A glycine in a loop of the target, a polyketide cyclase from a Porticoccaceae bacterium, marked the site studied here. Lacking a side chain, it left its backbone accessible between a proline and a valine. The site also included a second loop and a helical surface.

Target sequence: MAWDIFKKPDRVDWVPGVKHCIFDGEIRTLDFPGVGKIREKILCLDHDRKIIEYSCIETPGNLENHHAKIEIRGNPNNDSCTLVWTVIVSPKELEPFIEQSMLGCLGAINELLTAK

Starting antibody Fv: VH: DVQLQESGPSLVKPSQTLSLTCSVTGDSLTSIGWSWIRKFPGNRLEYMGYVNGDGDAYYNPSLKSRISITRDTSKNQYYLDLNSVTTEDTATYYCANFFGTYWGQGTLVTVSA VL: DIVLTQSPATLSVTPGNSVSLSCRASQSIIRALHWYQQKSHESPRLLIKYDRYRESGIPSRFRGRGRGTRFRLSINSVETEDFGMYFCQQTLSDPPTFGGGTKLEIK

Structure prediction before any mutation:
């Protein structure tokens, strides 16, 4: 199930190049390829609606604002689901870097969902 | 506009250290990682390593004992040092951002006695 | 290290015809395969990222397709500006590695 990937904030096998994550119940700390150590606060973890929202609160770069949401929208009558991943970031010059990272993650997510 | 430019010597003697500078404009060294890549005669490309936005570096294991990548964020420059060079280190050296979207123009370094 | 094998080493084509370039990985790289173009005396230029996503400014005649260990770059209706070297690169496993290149030349 797609939600199984995201329901535990410290699971990072869907993020290429990230080997481990430390999660204290509120903030996850991880080493991100190309960036270094970052800390993300989990703003929402709703298992019923299959929503996780998070924000980067510490990073080496010049990040002003960051808010991300992952939502799994399923059809209860079939096996299809939609992954909706939205990220708001500023300054806008960081958007291409975020997009590149997301594209890498989508490949890994797809492999996890199709493995067996 | 992000621009990268390599600078340094074009000729280095065997057993010496090859030292190059990449000057970056239009972006900060802390926003994303920055790489060194070289192209040998015969068109073979080798990824040498990168320095992260936080300053930690990664090196290709084939070069690990000889390579150092460092930076000076106040000058927005990052550096390649390759120790104990031989003629097999003759190549065009490129700096590039981590994702390969911006590259310097490249600098040919010849290792010769 | 993940070895990328590109074929053919040289591909001769008349402008207007279409070509396909191959890149094979020694183990699965999922979709972490990128395509670069390098013309004489120029720096590498990123064409396609993560198998199929064109970099900004790259013409739609360039298309990537593949997964796992087998990847292809297609160029529909080759133009004279397309001649040069083409390299694939994987970034799934450290160190990132490049293929040996395919030279695209005028027939």
């Amino acid at each position: 199930m797609a939600w199984d990937i995201f329901k535990k904030p410290d699971r990072v096998d869907w993020v290429p190049g990230v080997k481990h994550c430390i999660f204290d119940g509120e903030i996850r700390t991880l080493d991100f390829p190309g960036v270094g150590k970052i800390r993300e606060k989990i703003l929402c973890l709703d298992h019923d609606r299959k929503i996780i929202e998070y924000s980067c609160i510490e990073t080496p770069g010049n990040l002003e604002n960051h808010h991300a949401k992952i939502e799994i929208r399923g059809n209860p009558n079939n096996d299809s689901c939609t992954l909706v991943w939205t990220v708001i970031v500023s300054p806008k010059e960081l958007e291409p870097f975020i997009e590149q990272s997301m594209l890498g993650c989508l490949g890994a997510i797809n492999e996890l969902l199709t493995a067996k | 506009d992000v621009q990268l430019q390599e600078s340094g010597p074009s000729l280095v003697k065997p057993s010496q250290t090859l030292s190059l500078t990449c000057s970056v404009t239009g972006d900060s060294l802390t926003s994303i990682g920055w790489s060194w890549i070289r192209k040998f005669p015969g068109n073979r490309l080798e990824y040498m390593g990168y320095v992260n936005g936080d300053g930690d570096a990664y090196y290709n294991p084939s070069l690990k004992s000889r390579i150092s990548i460092t930076r000076d964020t106040s000058k927005n420059q990052y550096y390649l040092d390759l120790n104990s060079v031989t003629t097999e280190d003759t190549a065009t050296y490129y700096c590039a951002n981590f994702f390969g979207t911006y590259w310097g123009q490249g600098t040919l370094v010849t290792v010769s006695a | 290290d993940i070895v990328l094998t590109q074929s053919p080493a040289t591909l001769s084509v008349t402008p207007g015809n279409s070509v396909s370039l191959s890149c094979r990985a020694s183990q699965s790289i999922i979709r972490a395969l990128h395509w670069y173009q390098q013309k004489s005396h120029e720096s590498p230029r990123l064409l396609i990222k993560y198998d199929r996503y064109r970099e900004s400014g790259i013409p739609s005649r360039f298309r990537g397709r593949g997964r796992g260990t087998r990847f292809r770059l297609s160029i529909n209706s080759v133009e004279t500006e397309d001649f040069g070297m083409y390299f694939c690169q994987q970034t799934l496993s450290d160190p990132p590695t490049f293929g040996g290149g395919t030279k695209l030349e005028i027939k």

The structures and outcomes described here came from a computational model and, however plausible, were not checked by experiment. Antibody residues are marked HC (heavy chain) or LC (light chain) and numbered sequentially along each chain. Unmarked residues belong to the target.

At the start, the HC loops met that glycine, Gly34, and its neighbors, along with Pro60, Gly61 and Phe97, while the LC lay along the helix from Gln100 to Thr114. Each mutant was made from, and compared with, the best design so far, called the reference.

## Mutant 1

HC T30N and S31L altered CDR-H1. HC Thr30 had made a backbone hydrogen bond with Gly61, and HC Ser31 had only grazed Gly61 and Phe97. The predicted effect was positive, and this mutant became the reference.

HC Asn30 lost that bond, but HC Leu31 nestled against Val35, Thr59, Pro60 and Leu94, and HC Leu29 gained contacts with Asn62, Glu93 and Leu94. Covering this largely nonpolar patch probably helped, though neither replacement was tested alone.

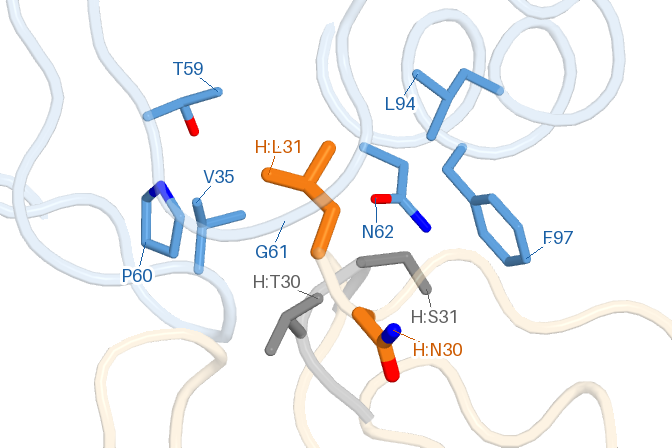
HC S31L and T30N near Val35, Pro60, Gly61 and Leu94, with old side chains in gray, new ones in orange and target residues in blue. Each close-up shows one of several predicted models, with close polar atoms joined by dashes; the text goes by what most predictions agree on, which may be fewer bonds.

## Mutant 2

HC F99H changed a CDR-H3 ring resting against Phe97 and Gln100, and LC R31Y a CDR-L1 arginine touching Gly107. Computed binding went down.

Both new residues kept those partners, and LC Tyr31 added a hydrogen bond to Asn110, but HC Leu29 lost its hold on Asn62, Leu94 and Phe97. The more polar histidine may also have suited Phe97 less well.

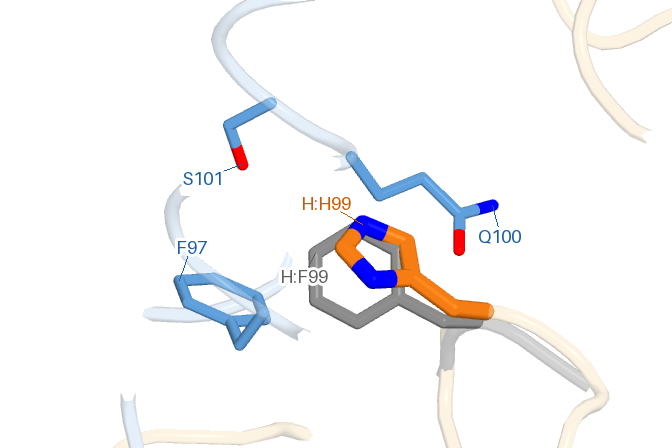
HC F99H beside Phe97, Gln100 and Ser101.

## Mutant 3

HC L29N and F98M came next. HC Leu29 had bonded to Asn62 through its backbone and touched Glu93, Leu94 and Phe97, while HC Phe98 in CDR-H3 had covered Pro33 and Gly34. The pair was computed to be strongly unfavorable.

No reliable binding arrangement emerged. Plausibly, an amide fitted the nonpolar patch poorly, or flexible methionine could not stand in for a flat ring.

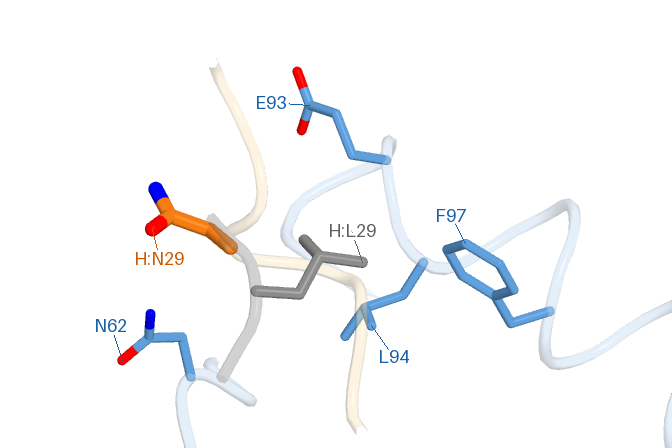
HC L29N, overlaid on the earlier pose, near Asn62, Glu93, Leu94 and Phe97.

## Mutant 4

This mutant combined HC N52T, G53S, F99Y and T101I. In CDR-H2, HC Asn52 had hydrogen-bonded to the backbone of Gly34 and Val35, and HC Gly53 to that of Val35. HC Phe99 had contacted Phe97 and Gln100, which HC Thr101 only brushed. The predicted effect was strongly negative.

HC Ser53 and HC Tyr99 retained the old contacts, and HC Ile101 reached Pro96 and Phe97. However, HC Thr52 made neither hydrogen bond, perhaps being too short, and HC Leu29 lost contacts again.

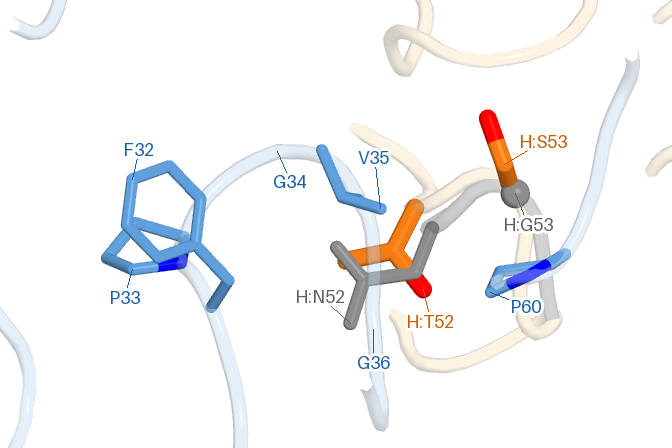
HC N52T and G53S beside Gly34, Val35 and Gly36.

## Mutant 5

HC S28T, L31R and G33Y were joined by LC Y50S. HC Ser28 had bonded to Asn62, HC Leu31 had filled the Val35 and Leu94 patch, and HC Gly33 had paired its backbone with Gly34. LC Tyr50 in CDR-L2 had covered Gln100, Leu103 and Gly104. Computed binding fell sharply.

The model could not place the antibody with any certainty. A charge in a nonpolar patch, crowding at Gly34 and a missing LC ring were all possible causes.

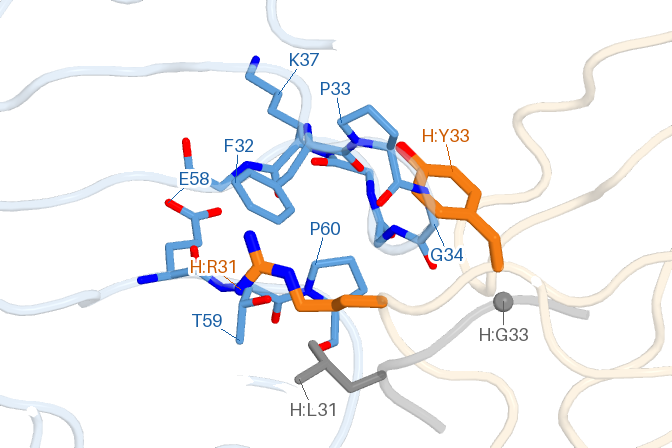
HC L31R and G33Y, superposed on the earlier pose, near Gly34, Val35, Thr59 and Pro60.

## Mutant 6

HC F98R and F99W replaced the adjacent rings that had faced Pro33 and Gly34, and Phe97 and Gln100, respectively. The change was computed to be highly unfavorable.

The position of the antibody was left uncertain. Arginine probably matched the uncharged loop poorly, and tryptophan may have been too bulky.

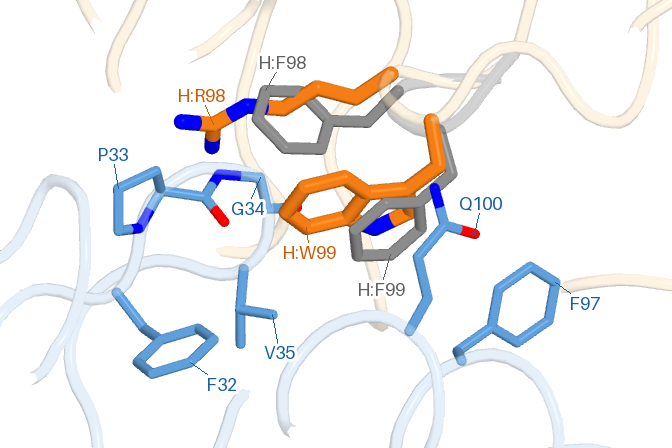
HC F98R and F99W, laid onto the earlier pose, near Pro33, Gly34, Phe97 and Gln100.

## Mutant 7

HC N52R and F98W enlarged the amide bonded to Gly34 and Val35 and the ring over Pro33 and Gly34. Computed binding went far down.

HC Trp98 kept its contacts, and HC Arg52 formed a salt bridge with Asp31 but gave up the bonds to the target backbone. The ion pair apparently did not compensate, although the larger ring could also have contributed.

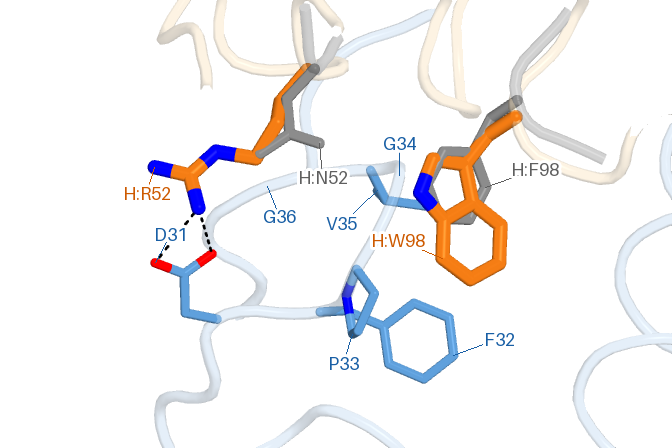
HC N52R and F98W near Asp31, Pro33, Gly34 and Val35.

## Mutant 8

HC L31I reshaped the side chain touching Val35, Thr59, Pro60 and Leu94, while LC R31N shortened the one at Gly107. The pair was computed to be favorable, and both replacements entered the reference.

HC Ile31 kept Val35 and Leu94 but shifted toward Gly61, Asn62 and Leu63. LC Asn31 hydrogen-bonded to the backbone of Leu103. Either the altered fit or this new bond could have explained the gain.

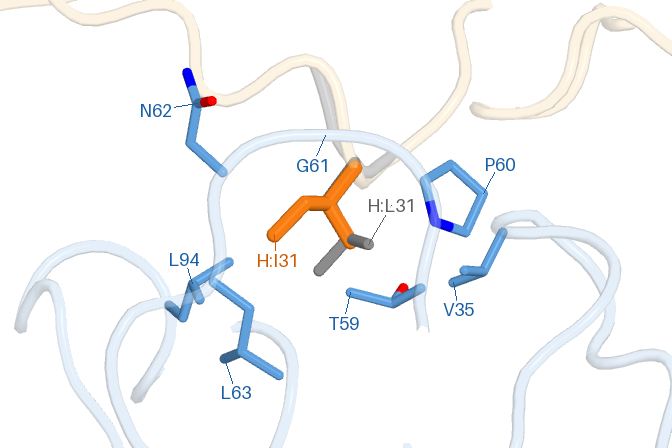
HC L31I among Val35, Gly61, Asn62, Leu63 and Leu94.

## Mutant 9

LC I30Y and Y50F both faced the helix, where LC Ile30 had touched Gly107 and Glu111, and LC Tyr50 had touched Gln100, Leu103 and Gly104. The predicted effect was about neutral, so the reference stayed.

LC Tyr30 additionally reached Ala108, and LC Phe50 kept the same partners. The ring at LC position 50 therefore seemed to matter more than its hydroxyl.

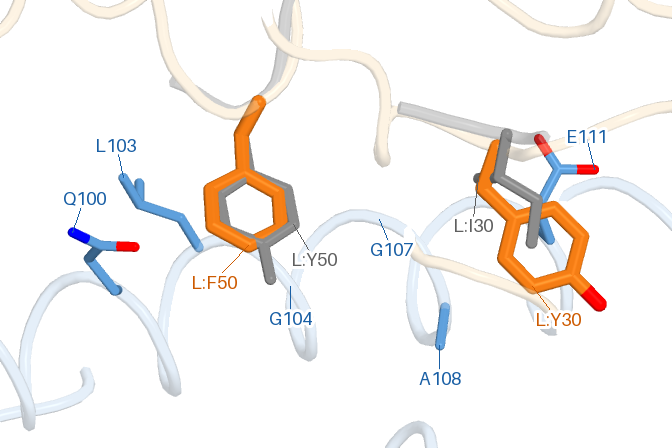
LC I30Y and Y50F along Gln100, Leu103, Gly104, Gly107 and Glu111.

## Mutant 10

With HC I32L and F98T, the changes fell on an isoleucine against Phe97 and the ring over Pro33 and Gly34. A large negative effect was predicted.

HC Leu32 still met Phe97, but HC Thr98 made no lasting contact, and HC Ile31 slipped off Val35 and Gly61. Threonine was probably too small to cover the loop.

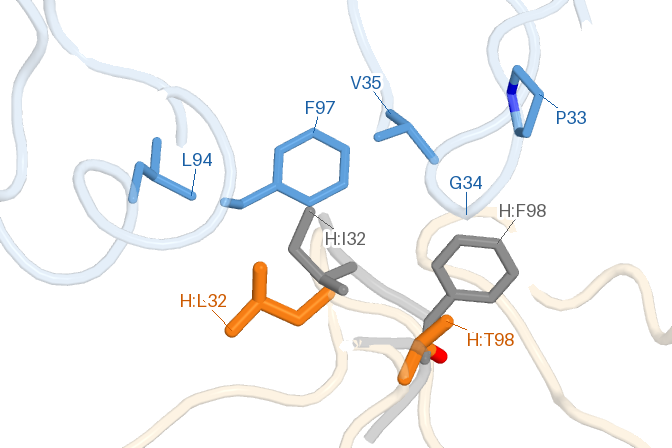
HC I32L and F98T near Pro33, Gly34 and Phe97.

## Mutant 11

HC G33A and N52E altered two residues hydrogen-bonded to the Gly34 backbone, the second also to Val35. Computed binding dropped steeply.

No dependable complex was obtained. Even a methyl group may have crowded the paired backbones, and glutamate, unable to donate a hydrogen bond, would have brought negative charge near Asp31.

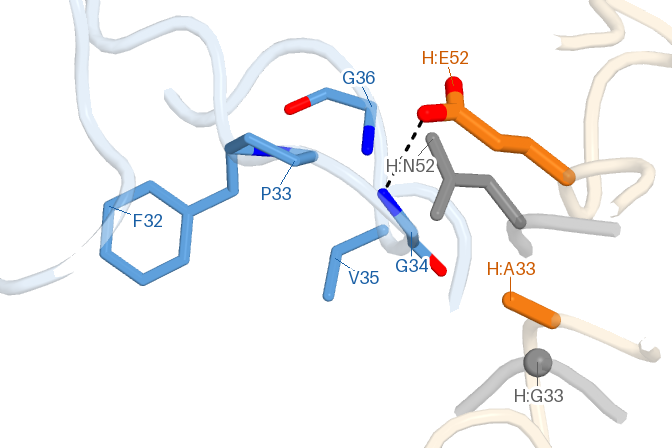
HC G33A and N52E beside Pro33, Gly34, Val35 and Gly36.

## Mutant 12

HC D27F replaced a residue with no stable target contact, and HC I31L one touching Val35, Leu94 and Gly61 through Leu63. Computed binding stayed roughly level, and neither replacement was kept.

HC Phe27 reached Glu93 and Phe97, but HC Leu31 lacked the Val35 and Leu63 contacts, and HC Leu29 left Asn62, Pro91 and Leu94. Gains and losses may have canceled.

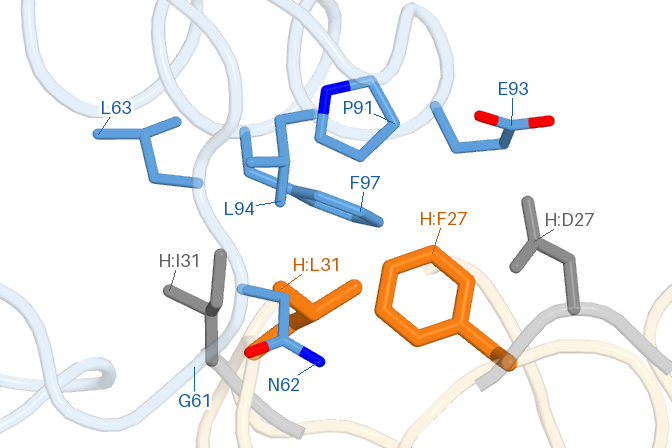
HC D27F and I31L near Asn62, Glu93, Leu94 and Phe97.

## Mutant 13

HC I31L, G53L and G100L were combined with LC L92Y. HC Ile31 had occupied the Val35 and Leu94 patch, and HC Gly53 had offered only a backbone bond to Val35. HC Gly100 and LC Leu92 had no persistent contacts. The predicted effect was positive, and all four were carried into the reference.

HC Leu53 preserved the bond and added nonpolar contact with Val35 and Pro60. HC Leu31 now faced Glu93, Leu94 and Phe97, and HC Asn30 took over the backbone bond to Asn62 from HC Leu29. The two leucines plausibly shared the patch well. HC Leu100 and LC Tyr92 still did not engage the target, so contacts revealed no role for them.

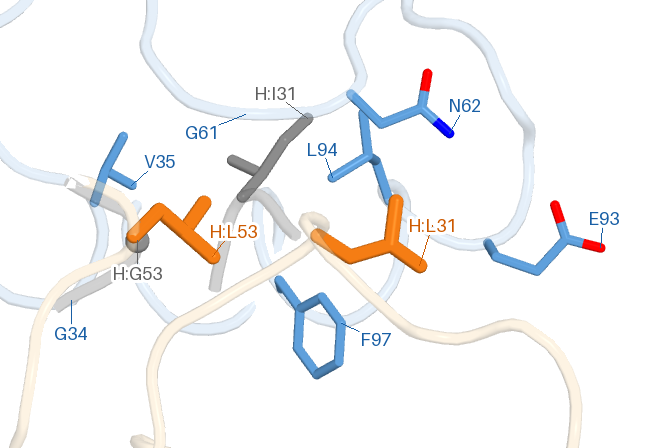
HC I31L and G53L near Val35, Glu93, Leu94 and Phe97.

## Mutant 14

HC L31F, L53I and D54N came with LC Y53F. HC Leu31 had touched Glu93, Leu94 and Phe97, HC Leu53 had touched Val35 and Pro60, and LC Tyr53 had leaned on Leu103. HC Asp54 had bonded to the backbones of Val35 and Lys37. The set was computed to be unfavorable.

HC Phe31 reached Ile98, and LC Phe53 kept Leu103. However, the backbone bond of HC Ile53 moved from Val35 to Gly34, and HC Asn54 lost the Lys37 bond. This disturbed bonding was a possible cause.

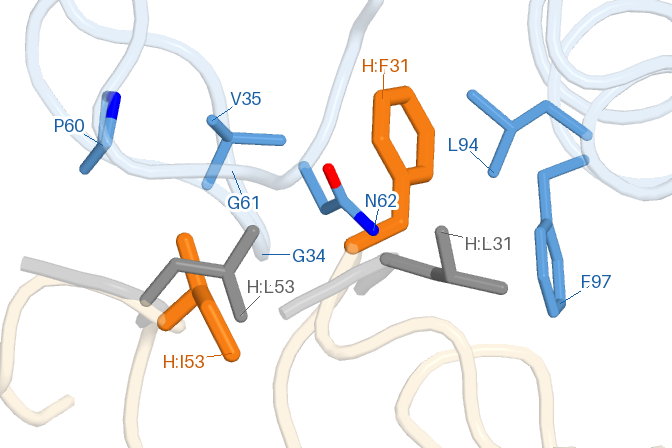
HC L31F and L53I near Gly34, Val35, Pro60, Leu94 and Phe97.

## Mutant 15

HC L31F and L53I, at the leucines facing Leu94 and Val35, were paired with LC N31W and K49D. LC Asn31 had only skimmed Leu103 and Gly107, whereas framework LC Lys49 had touched Leu103 and formed a salt bridge with Glu99. Computed binding went down markedly.

The HC replacements widened their contacts, and LC Trp31 met Leu106 and Gly107. LC Asp49 hydrogen-bonded to Gln100 but lost the salt bridge, and LC Tyr50 left Gln100. Reversing the charge beside Glu99 was a likely liability, although it was not isolated.

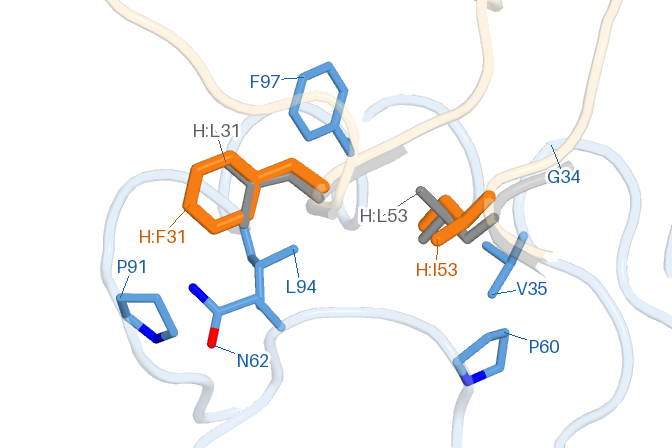
HC L31F and L53I near Val35, Pro60, Pro91, Leu94 and Phe97.

## What the target wanted

Mutant 13 was the best design overall, with a confidently modelled interface and far better predicted binding than the start. It carried HC T30N, S31L, G53L and G100L, and LC R31N and L92Y.

Final sequence: VH: DVQLQESGPSLVKPSQTLSLTCSVTGDSLNLIGWSWIRKFPGNRLEYMGYVNLDGDAYYNPSLKSRISITRDTSKNQYYLDLNSVTTEDTATYYCANFFLTYWGQGTLVTVSA VL: DIVLTQSPATLSVTPGNSVSLSCRASQSIINALHWYQQKSHESPRLLIKYDRYRESGIPSRFRGRGRGTRFRLSINSVETEDFGMYFCQQTYSDPPTFGGGTKLEIK

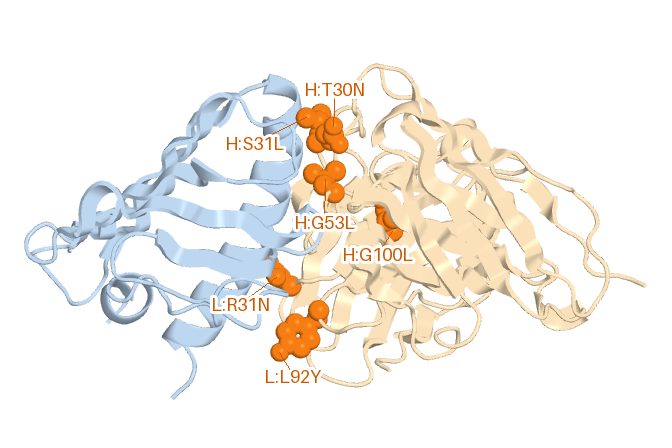
The whole final complex, with the target pale blue, the antibody pale orange and the side chains changed from the start as orange spheres.

Because replacements always came in groups, preferences at single positions remained inferences. Around Gly34, the predictions favored a close fit to the target backbone: glycine at HC 33, a hydrogen-bonding asparagine at HC 52, aspartate at HC 54 and phenylalanine at HC 98. Every mutant that altered HC 33, 52 or 98 fared far worse.

For the nonpolar surface of Val35, Pro60, Leu94 and Phe97, they favored leucine or isoleucine at HC 31, leucine at HC 53 and phenylalanine at HC 99. Along the helix, they favored an aromatic ring at LC 50 and lysine at LC 49 opposite Glu99, while LC Arg67 paired with Glu111 in both the starting and final designs.

The predictions argued against crowding Gly34, placing polar or charged groups on the nonpolar surface, and trading bonds to the target backbone for extra side-chain contacts.